The target is a DUF4174 domain-containing protein from Prevotella.

Target sequence: MKYCKFVFITLMLFSFTTTITAKEDYKAAKVYMFGLSESFNDSTVNFTDIQAVDAFVENNHTHFLINRDEYSYQLRYYIESRQLNSNPTCIVIYAFTEKEAMKKYIKLQERYTKKAKQKYIVNAIPSSQFKFKTVLPDELRKELIQRQDETEEKVEKP

Starting nanobody, numbered sequentially along the chain: QVQLVESGGGLVQPGGSLRLSCAASGFTVSDYLMTWVRQAPGKGPEWIATISKSGKLVYADSTKGRFTISRDNAKNTLYLQMTSLKPEDTALYYCARVTYTIFDRGLDLYRGPGTQVTVSS

In silico complex, binder last:
């Protein structure tokens, strides 16, 4: 009676680990996205076009875009590499329809043209020059990065 | 040399089923995130079903409950089982190998040529 308790605890742990093999925490979704870049030291504000991006969103009622900040990093990388702003702040805006994305785009541009206290130069970045790339959920990204770390060890030994 | 070759497309009636295959060579499918993408005439591409290296499955709402992605590691082959097919599923279907680009933190796709699926009465 007394020694059976340890056996049951072990079996429960093994059963628990075998029941969590797959789940749908995320789903694929198309989003309509644009970005802007601005800098304290610069009167130029850079806007991208609105782009349809295959993305991953939370599988819940809000459908929040997974890793939205990584899309902002993609824009910042482009802005810095082309020296379009110094020390840029990059913002990404998205919607689930093109119509809603366009409303947000117009409203945000008006902030820098019609409603701004200071004078801005609004520059356009066409989709022929910059395209957002799909960003993975962290779980899936970690799988790819782990493989890269193993390869990096072997490559650095010429 | 990396190669993906899709097969199993064709003409099927509404409500029908098809199984698409994607034979891979030059790499191991289980080492990568793999996805099925479709493109209908006059529309942009749509990611529909994804399988991770660890076997996690992610579906788009448009095909959830009707399509199933799987892989056979011994045959180095990716599958898409399609059921309850609708005319809206008419598209070119292709598989893609997904890689991560650390510098811009985005994905790159290597795609096959695709296989046509036509759902018509």
């Amino acid at each position: 009676m007394k020694y059976c308790k340890f056996v049951f605890i072990t079996l429960m742990l093994f059963s628990f680990t075998t029941t969590i093999t797959a789940k749908e925490d995320y789903k694929a979704a198309k989003v309509y996205m644009f970005g802007l870049s601005e800098s304290f030291n610069d009167s130029t504000v850079n806007f991208t076009d609105i782009q349809a991006v295959d993305a991953f969103v939370e599988n819940n009622h809000t459908h929040f875009l997974i890793n939205r900040d990584e899309y902002s990093y993609q824009l910042r990388y482009y802005i810095e590499s082309r020296q379009l702003n110094s020390n840029p702040t990059c913002i990404v805006i998205y919607a689930f329809t093109e119509k809603e994305a366009m409303k947000k785009y117009i409203k945000l541009q008006e902030r820098y043209t019609k409603k701004a206290k200071q004078k801005y130069i609004v520059n356009a970045i066409p989709s022929s020059q910059f395209k957002f790339k799909t960003v993975l959920p962290d779980e899936l990204r970690k799988e790819l990065i782990q493989r890269q770390d193993e390869t990096e060890e072997k490559v650095e030994k010429p | 040399q990396v190669q993906l070759v899709e097969s199993g497309g064709g003409l099927v009636q509404p409500g029908g089923s098809l199984r698409l295959s994607c034979a891979a060579s030059g790499f191991t499918v289980s080492d990568y995130l793999m996805t099925w993408v479709r493109q209908a005439p006059g529309k942009g591409p749509e990611w529909i079903a994804t399988i991770s290296k660890s076997g996690k499955l992610v579906y788009a709402d448009s095909t959830k409950g009707r399509f199933t992605i799987s892989r056979d590691n011994a045959k180095n082959t990716l599958y898409l089982q399609m059921t309850s097919l609708k005319p809206e599923d008419t598209a070119l279907y292709y598989c893609a190998r997904v890689t991560y680009t650390i510098f811009d933190r985005g994905l790159d796709l290597y795609r096959g040529p695709g296989t046509q699926v036509t759902v018509s009465s």

All structures and binding outcomes here are predicted by computation, not measured.

## Trial 1: D108E

The binder's D108, in CDR3, forms a salt bridge with target K133. D108E is predicted to leave binding about the same, so the starting design remains the reference, the best design so far. Glutamate keeps the bridge, which apparently tolerates an extra methylene group.

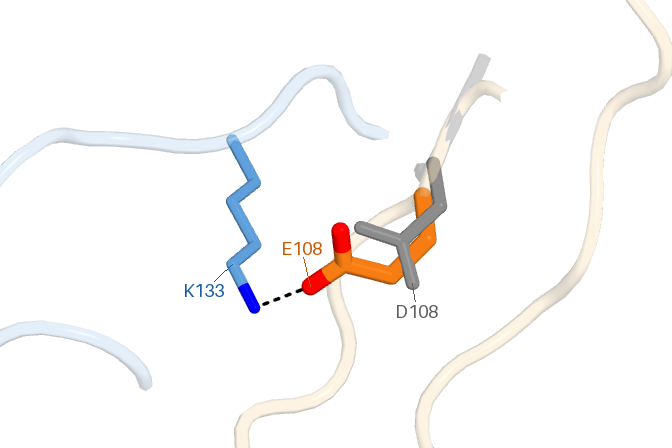
D108E beside target K133, with the old side chain gray, the new one orange and the target blue. The close-ups each come from a single predicted structure, whose polar contacts are dashed; only those that persist from model to model count as bonds in the text.

## Trial 2: V58R

V58R replaces a CDR2 valine nestled against target Y26, K27 and F56. The variant is predicted to bind far more weakly. It cannot be placed reliably on the target, but a long, positive side chain probably fits poorly between two aromatic rings and a lysine.

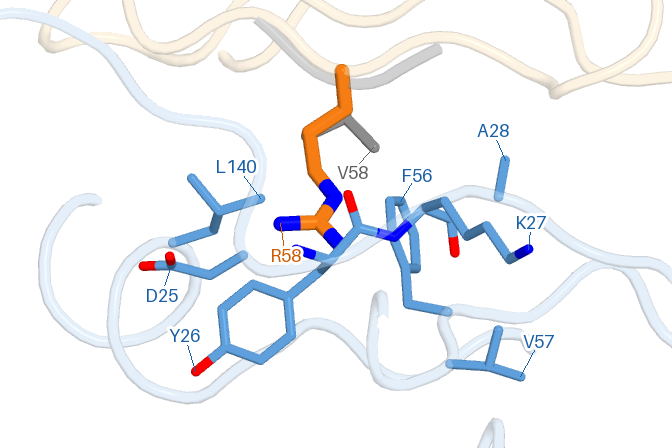
V58R laid onto the reference pose, near target Y26, K27 and F56.

## Trial 3: K53Y and R105L

In CDR2, K53 touches target E143 and hydrogen-bonds to it through its own backbone, close to the like-charged target R147. In CDR3, R105 pairs with target E70 and rests on Y73. Together, K53Y and R105L make little difference to predicted binding and are not kept.

Y53 retains the E143 contacts and adds packing against R147. L105 finds no steady partner, and neighbouring CDR3 contacts with target Y73, K133 and T134 disappear. A gain in one loop may offset a loss in the other.

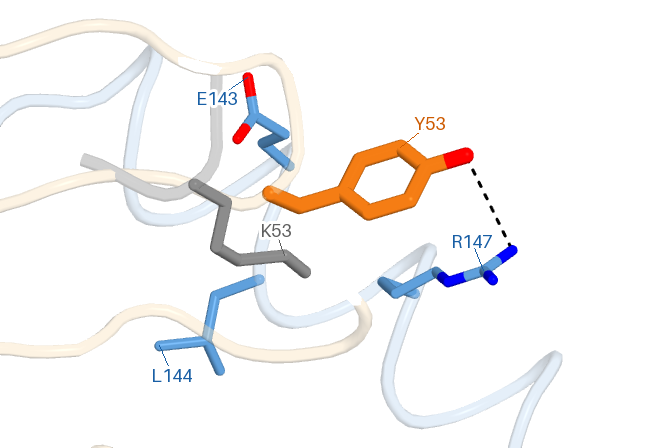
K53Y with target E143, L144 and R147.

## Trial 4: K56E

K56E reverses the charge of a CDR2 lysine that forms a salt bridge with target E139. This is predicted to weaken binding greatly. No dependable model of the complex emerges; the likely cause is that an attraction has become a repulsion between two acids.

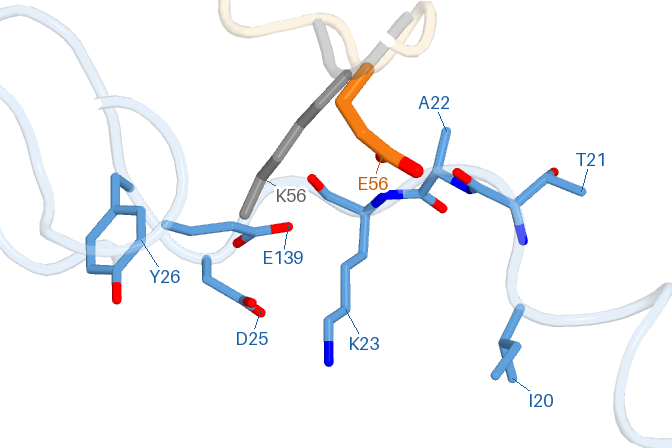
K56E overlaid on the reference pose, near target D25, Y26 and E139.

## Trial 5: K53R and F103H

K53R changes the lysine beside target E143 and R147. F103H changes a CDR3 residue that lies against target Y77 and makes a backbone hydrogen bond to Y73. The pair is predicted to bind more tightly and becomes the reference.

Both positions keep their contacts, and R53 also packs against R147. Arginines can stack despite their shared charge, and histidine may suit a partly exposed site, but neither substitution is tested alone.

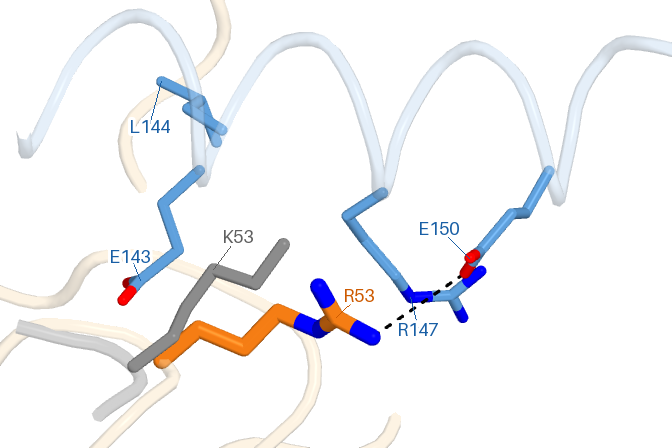
K53R among target E143, L144, R147 and E150.

## Trial 6: R53Y and Y59L

Both substitutions fall in CDR2, where R53 contacts target E143 and R147, and Y59 shares a backbone hydrogen bond with target A28. Predicted binding weakens.

Y53 keeps the packing but loses its backbone bond to E143, L59 lets go of A28, and CDR1 loses contacts with target R147 and L140. Since side chains influence where the backbone sits, either change may have shifted the loop.

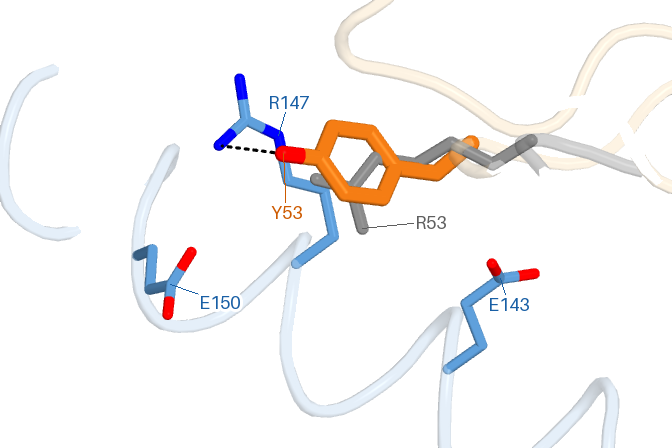
R53Y with target E143, R147 and E150.

## Trial 7: T101D

T101 in CDR3 only grazes target K133. T101D is predicted to strengthen binding greatly and is carried into the reference.

D101 forms a salt bridge with K133, and the binder's framework A60 gains contact with target A28. The likely explanation for this single substitution's effect is that it places a negative charge within reach of the lysine.

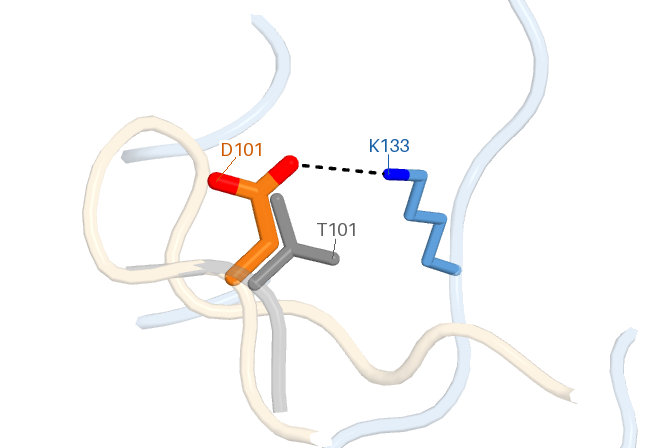
T101D next to target K133.

## Trial 8: R53Q

R53Q removes the positive charge from the CDR2 residue lying against target E143 and R147. Predicted binding is essentially unchanged, and the reference keeps arginine.

Q53 preserves the backbone bond and packing and also reaches target L144, while binder K56 gains a salt bridge with E143. A charge at position 53 therefore seems dispensable.

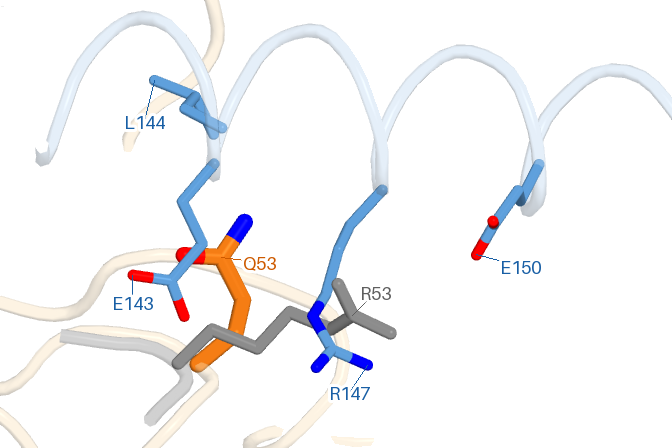
R53Q beside target E143, L144 and R147.

## Trial 9: R53W

R53W replaces the same arginine, whose backbone bonds to target E143, with tryptophan. Much weaker binding is predicted.

W53 still touches E143 and R147, but the backbone bond is gone, as are the contacts of binder Y59 and A60 with target A28 and of binder L33 with L140. The bulky ring may displace CDR2. Tyrosine keeps that bond in trial 3, so aromatic character alone is unlikely to be the cause.

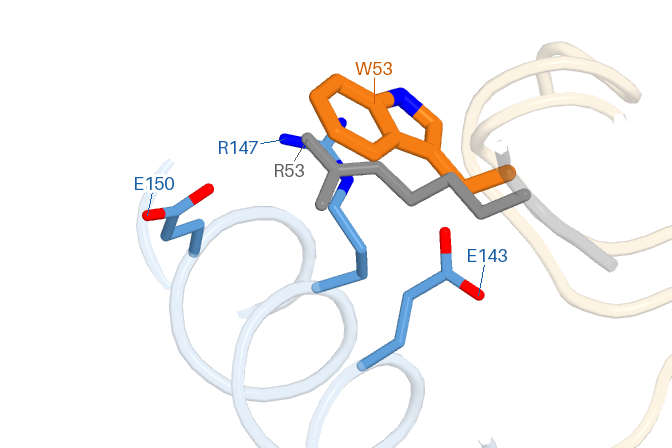
R53W near target E143, R147 and E150.

## Trial 10: S54K, D101N and L107V

S54 in CDR2 hydrogen-bonds to target E143. In CDR3, D101 pairs with target K133, while L107 touches target T134 and L136 and bonds to the T134 backbone. The three substitutions together are predicted to strengthen binding, giving a new reference.

K54 lies along E143 and keeps its backbone bond, binder R53 gains a hydrogen bond to the E143 backbone, and V107 preserves the leucine's contacts. N101 gives up the salt bridge. A better fit around E143 or at position 107 may outweigh that loss, but the effects cannot be separated.

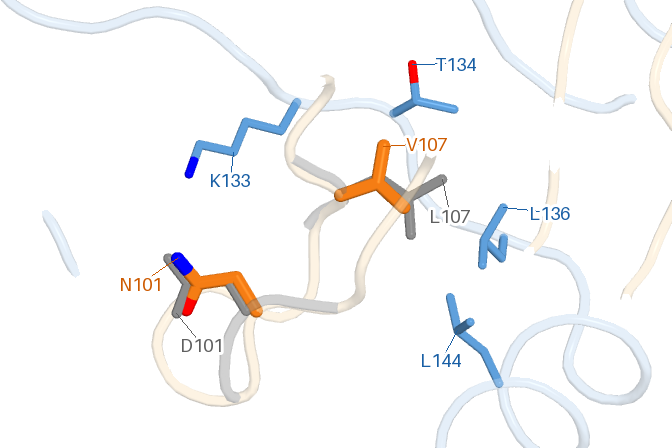
L107V and D101N with target K133, T134 and L136.

## Trial 11: Y100P and R105S

In CDR3, Y100 covers R141, L144 and I145 on one target helix, and R105 engages E70 and Y73 on another. With Y100P and R105S, the nanobody is predicted to bind more weakly.

P100 no longer reaches R141. S105 hydrogen-bonds to E70 and, through its backbone, to R141, but lacks the salt bridge and the Y73 contact. The smaller residues probably cover these helices less well.

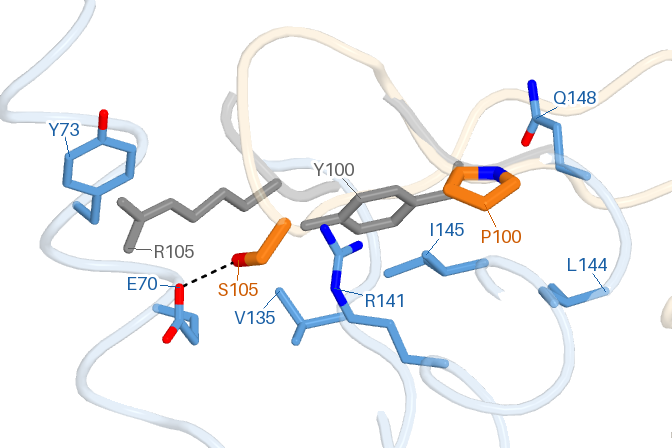
R105S and Y100P with target E70, Y73, R141, L144 and I145.

## Trial 12: K54Y, N101Q and R105T

Binder K54 sits against target E143, N101 brushes target K133, and R105 pairs with target E70. Replacing all three is predicted to weaken binding sharply.

Y54 loses its backbone bond to E143, and neighbouring R53 loses its own bond to that residue. Q101 has no stable contact, and T105 trades the salt bridge for hydrogen bonds to target Q74 and the E70 backbone. Disturbing polar anchors in both CDR2 and CDR3 plausibly explains the drop.

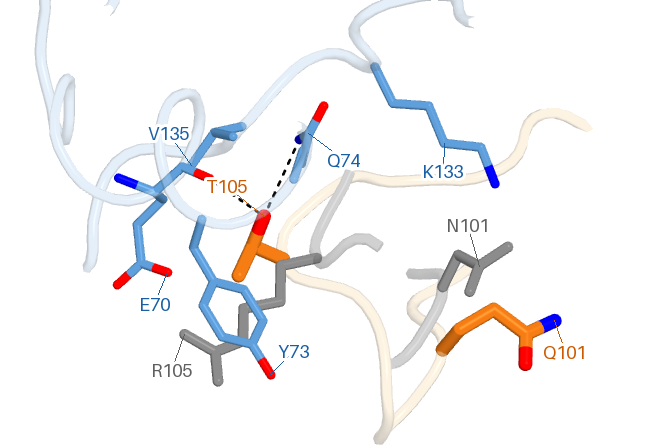
R105T and N101Q near target E70, Y73, Q74 and K133.

## Trial 13: S52R, R53Y and R105W

S52 and R53 in CDR2 both hydrogen-bond to target E143, while R105 holds the bridge to target E70. The variant carrying S52R, R53Y and R105W is predicted to bind far more weakly.

R52 gains salt bridges with target E139 and E143, and W105 spreads across target E70, Y73, Q74 and Y77. However, the E70 bridge, the hydrogen bond from position 53 and some packing by binder K54, K56 and A60 vanish. Crowding is possible, though the contacts do not clearly explain so large a decline.

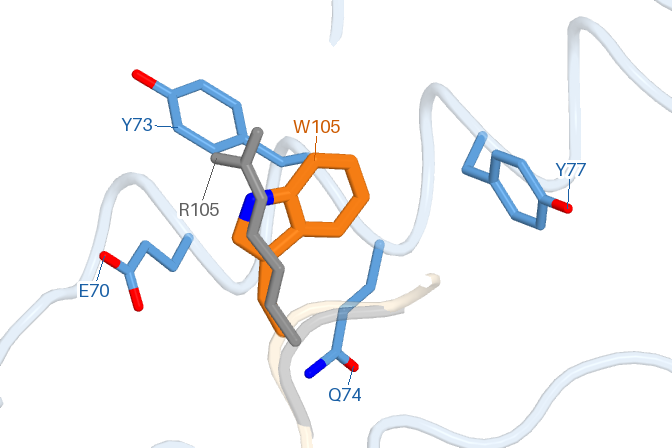
R105W against target E70, Y73, Q74 and Y77.

## Trial 14: K54R, R105F and V107E

These substitutions alter the binder residues contacting target E143 (K54), E70 and Y73 (R105), and T134 and L136 (V107). Predicted binding is far weaker.

The complex is too uncertain for new contacts to be read. Placing an acid against hydrophobic L136 and removing the partner of E70 are both plausible causes.

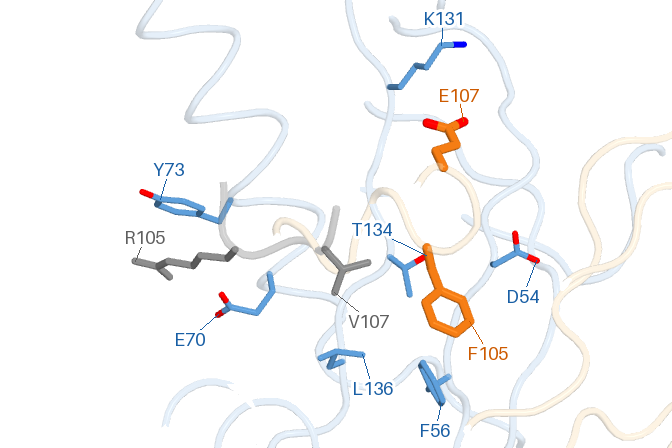
V107E and R105F laid onto the reference pose, near target E70, Y73, T134 and L136.

## Trial 15: H103L, D104W and G106T

Within CDR3, D104 forms a salt bridge with target K133. H103 only skims target Y73 and Y77, as G106 does Q74, K133 and T134. The combined substitutions are predicted to weaken binding severely.

L103 makes no lasting contact, W104 lies on Y77, and T106 touches K133. The bridges to K133 from binder positions 104 and 108 both disappear, along with the backbone bond from V107 to T134. This suggests that CDR3 has slipped on the target loop.

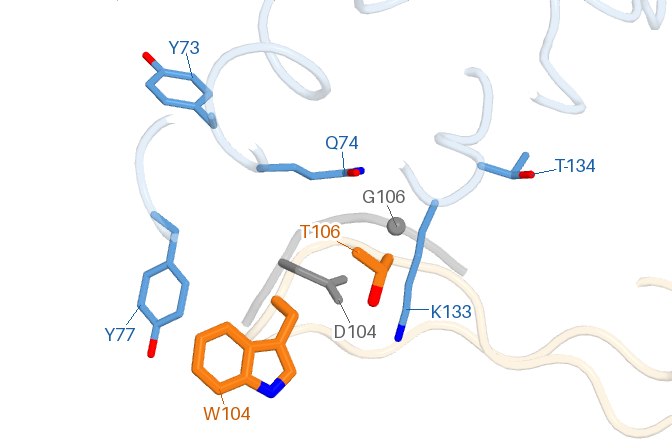
D104W and G106T with target Y77, K133 and T134.

## Trial 16: V58W and G106Q

V58W enlarges the CDR2 valine set against target Y26, K27 and F56, and G106Q adds a side chain near target Q74 and K133. The result is predicted to bind much more weakly.

Q106 gains hydrogen bonds to Q74 and the backbone of target K131. W58 touches F56 and L140 but leaves Y26 and K27, while framework P45 and W47 lose contact with target K30 and F56, respectively. Taken with V58R, this suggests limited room at position 58, although losing the flexible glycine may also matter.

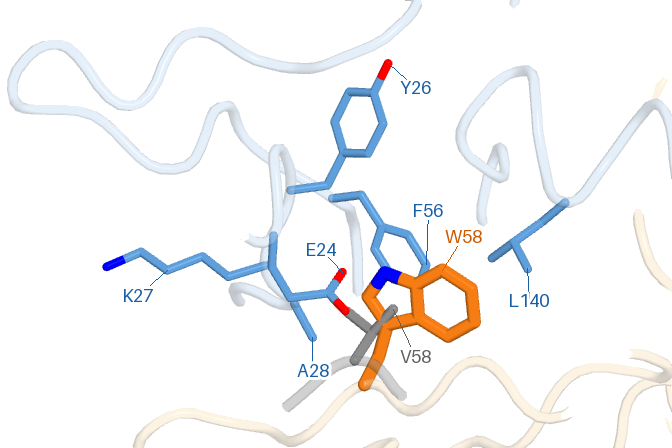
V58W among target Y26, K27, F56 and L140.

## Trial 17: K54S, N101D and H103K

K54S and N101D restore earlier residues facing target E143 and K133, and H103K replaces the histidine lightly touching target Y73 and Y77. Predicted binding holds roughly level, so the reference stands.

S54 hydrogen-bonds to E143, D101 regains its salt bridge, and K103 rests on Y77. These appear to be comparable ways of meeting the same surface. Both designs contain V107, which hints at a role for it in trial 10 without establishing one.

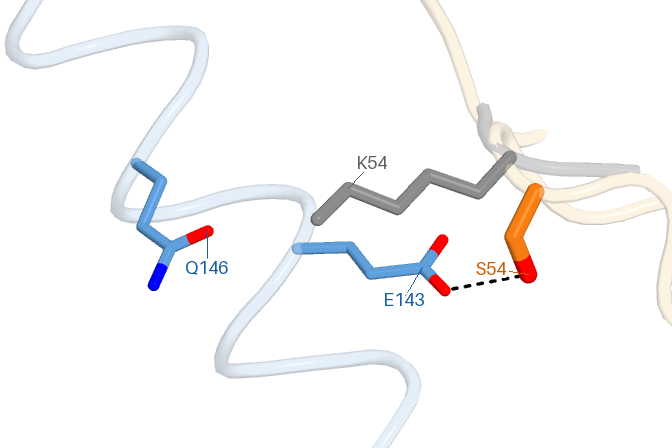
K54S beside target E143 and Q146.

## Trial 18: L33A, V98I and D104P

L33 in CDR1 contacts target L136 and L140. In CDR3, V98 just reaches target L144 and D104 pairs with target K133. Changing all three is predicted to weaken binding.

A33 loses both leucines, I98 packs against L144, and P104 touches target Q74 and Y77 instead of K133. The added packing probably fails to repay the lost hydrophobic contacts and salt bridge.

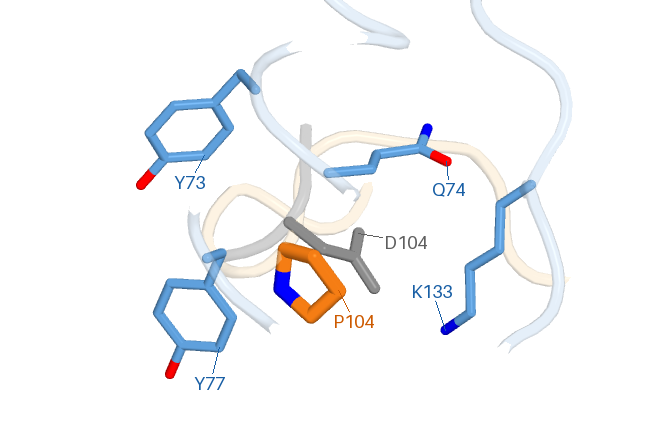
D104P with target Q74, Y77 and K133.

## The best design and what the target favors

The best design is the reference from trial 10. It differs from the start by K53R, S54K, T101N, F103H and L107V, and is predicted to bind far more tightly.

Final sequence: QVQLVESGGGLVQPGGSLRLSCAASGFTVSDYLMTWVRQAPGKGPEWIATISRKGKLVYADSTKGRFTISRDNAKNTLYLQMTSLKPEDTALYYCARVTYNIHDRGVDLYRGPGTQVTVSS

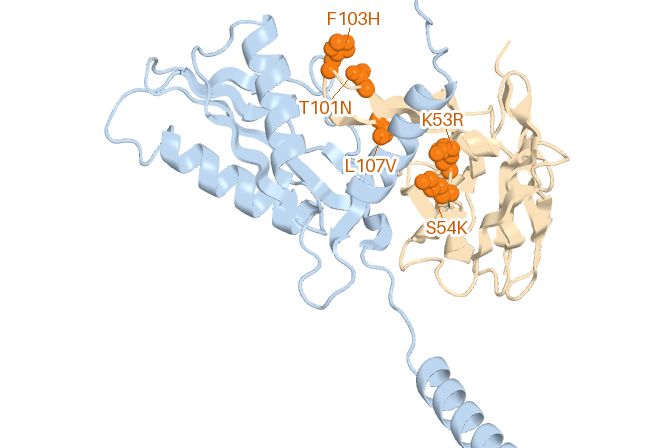
The whole final complex, with the target pale blue, the binder pale orange and side chains that differ from the start as orange spheres.

The predictions favor complementary charges: binder K56 opposite target E139, R105 opposite target E70, and CDR3 acids at 104 and 108 around target K133. Aspartate at 101 is strongly preferred to threonine, though asparagine serves in combination with other changes. The case for R105 and D104 is less direct, because neither is changed alone.

They also favor well-fitted hydrophobic groups: a compact valine at 58 against target Y26 and F56, leucine at 33 and valine or leucine at 107 against target L136, and tyrosine at 100 over target L144 and I145. Binder positions 52 to 54 suit polar residues that preserve hydrogen bonds to target E143.

The changes to avoid, according to the predictions, are an acid at 56, large side chains at 58, tryptophan at 53, and combinations that strip the acidic partners from target K133. Extra contacts from bulky residues are generally not expected to help when existing backbone hydrogen bonds and salt bridges are lost in exchange.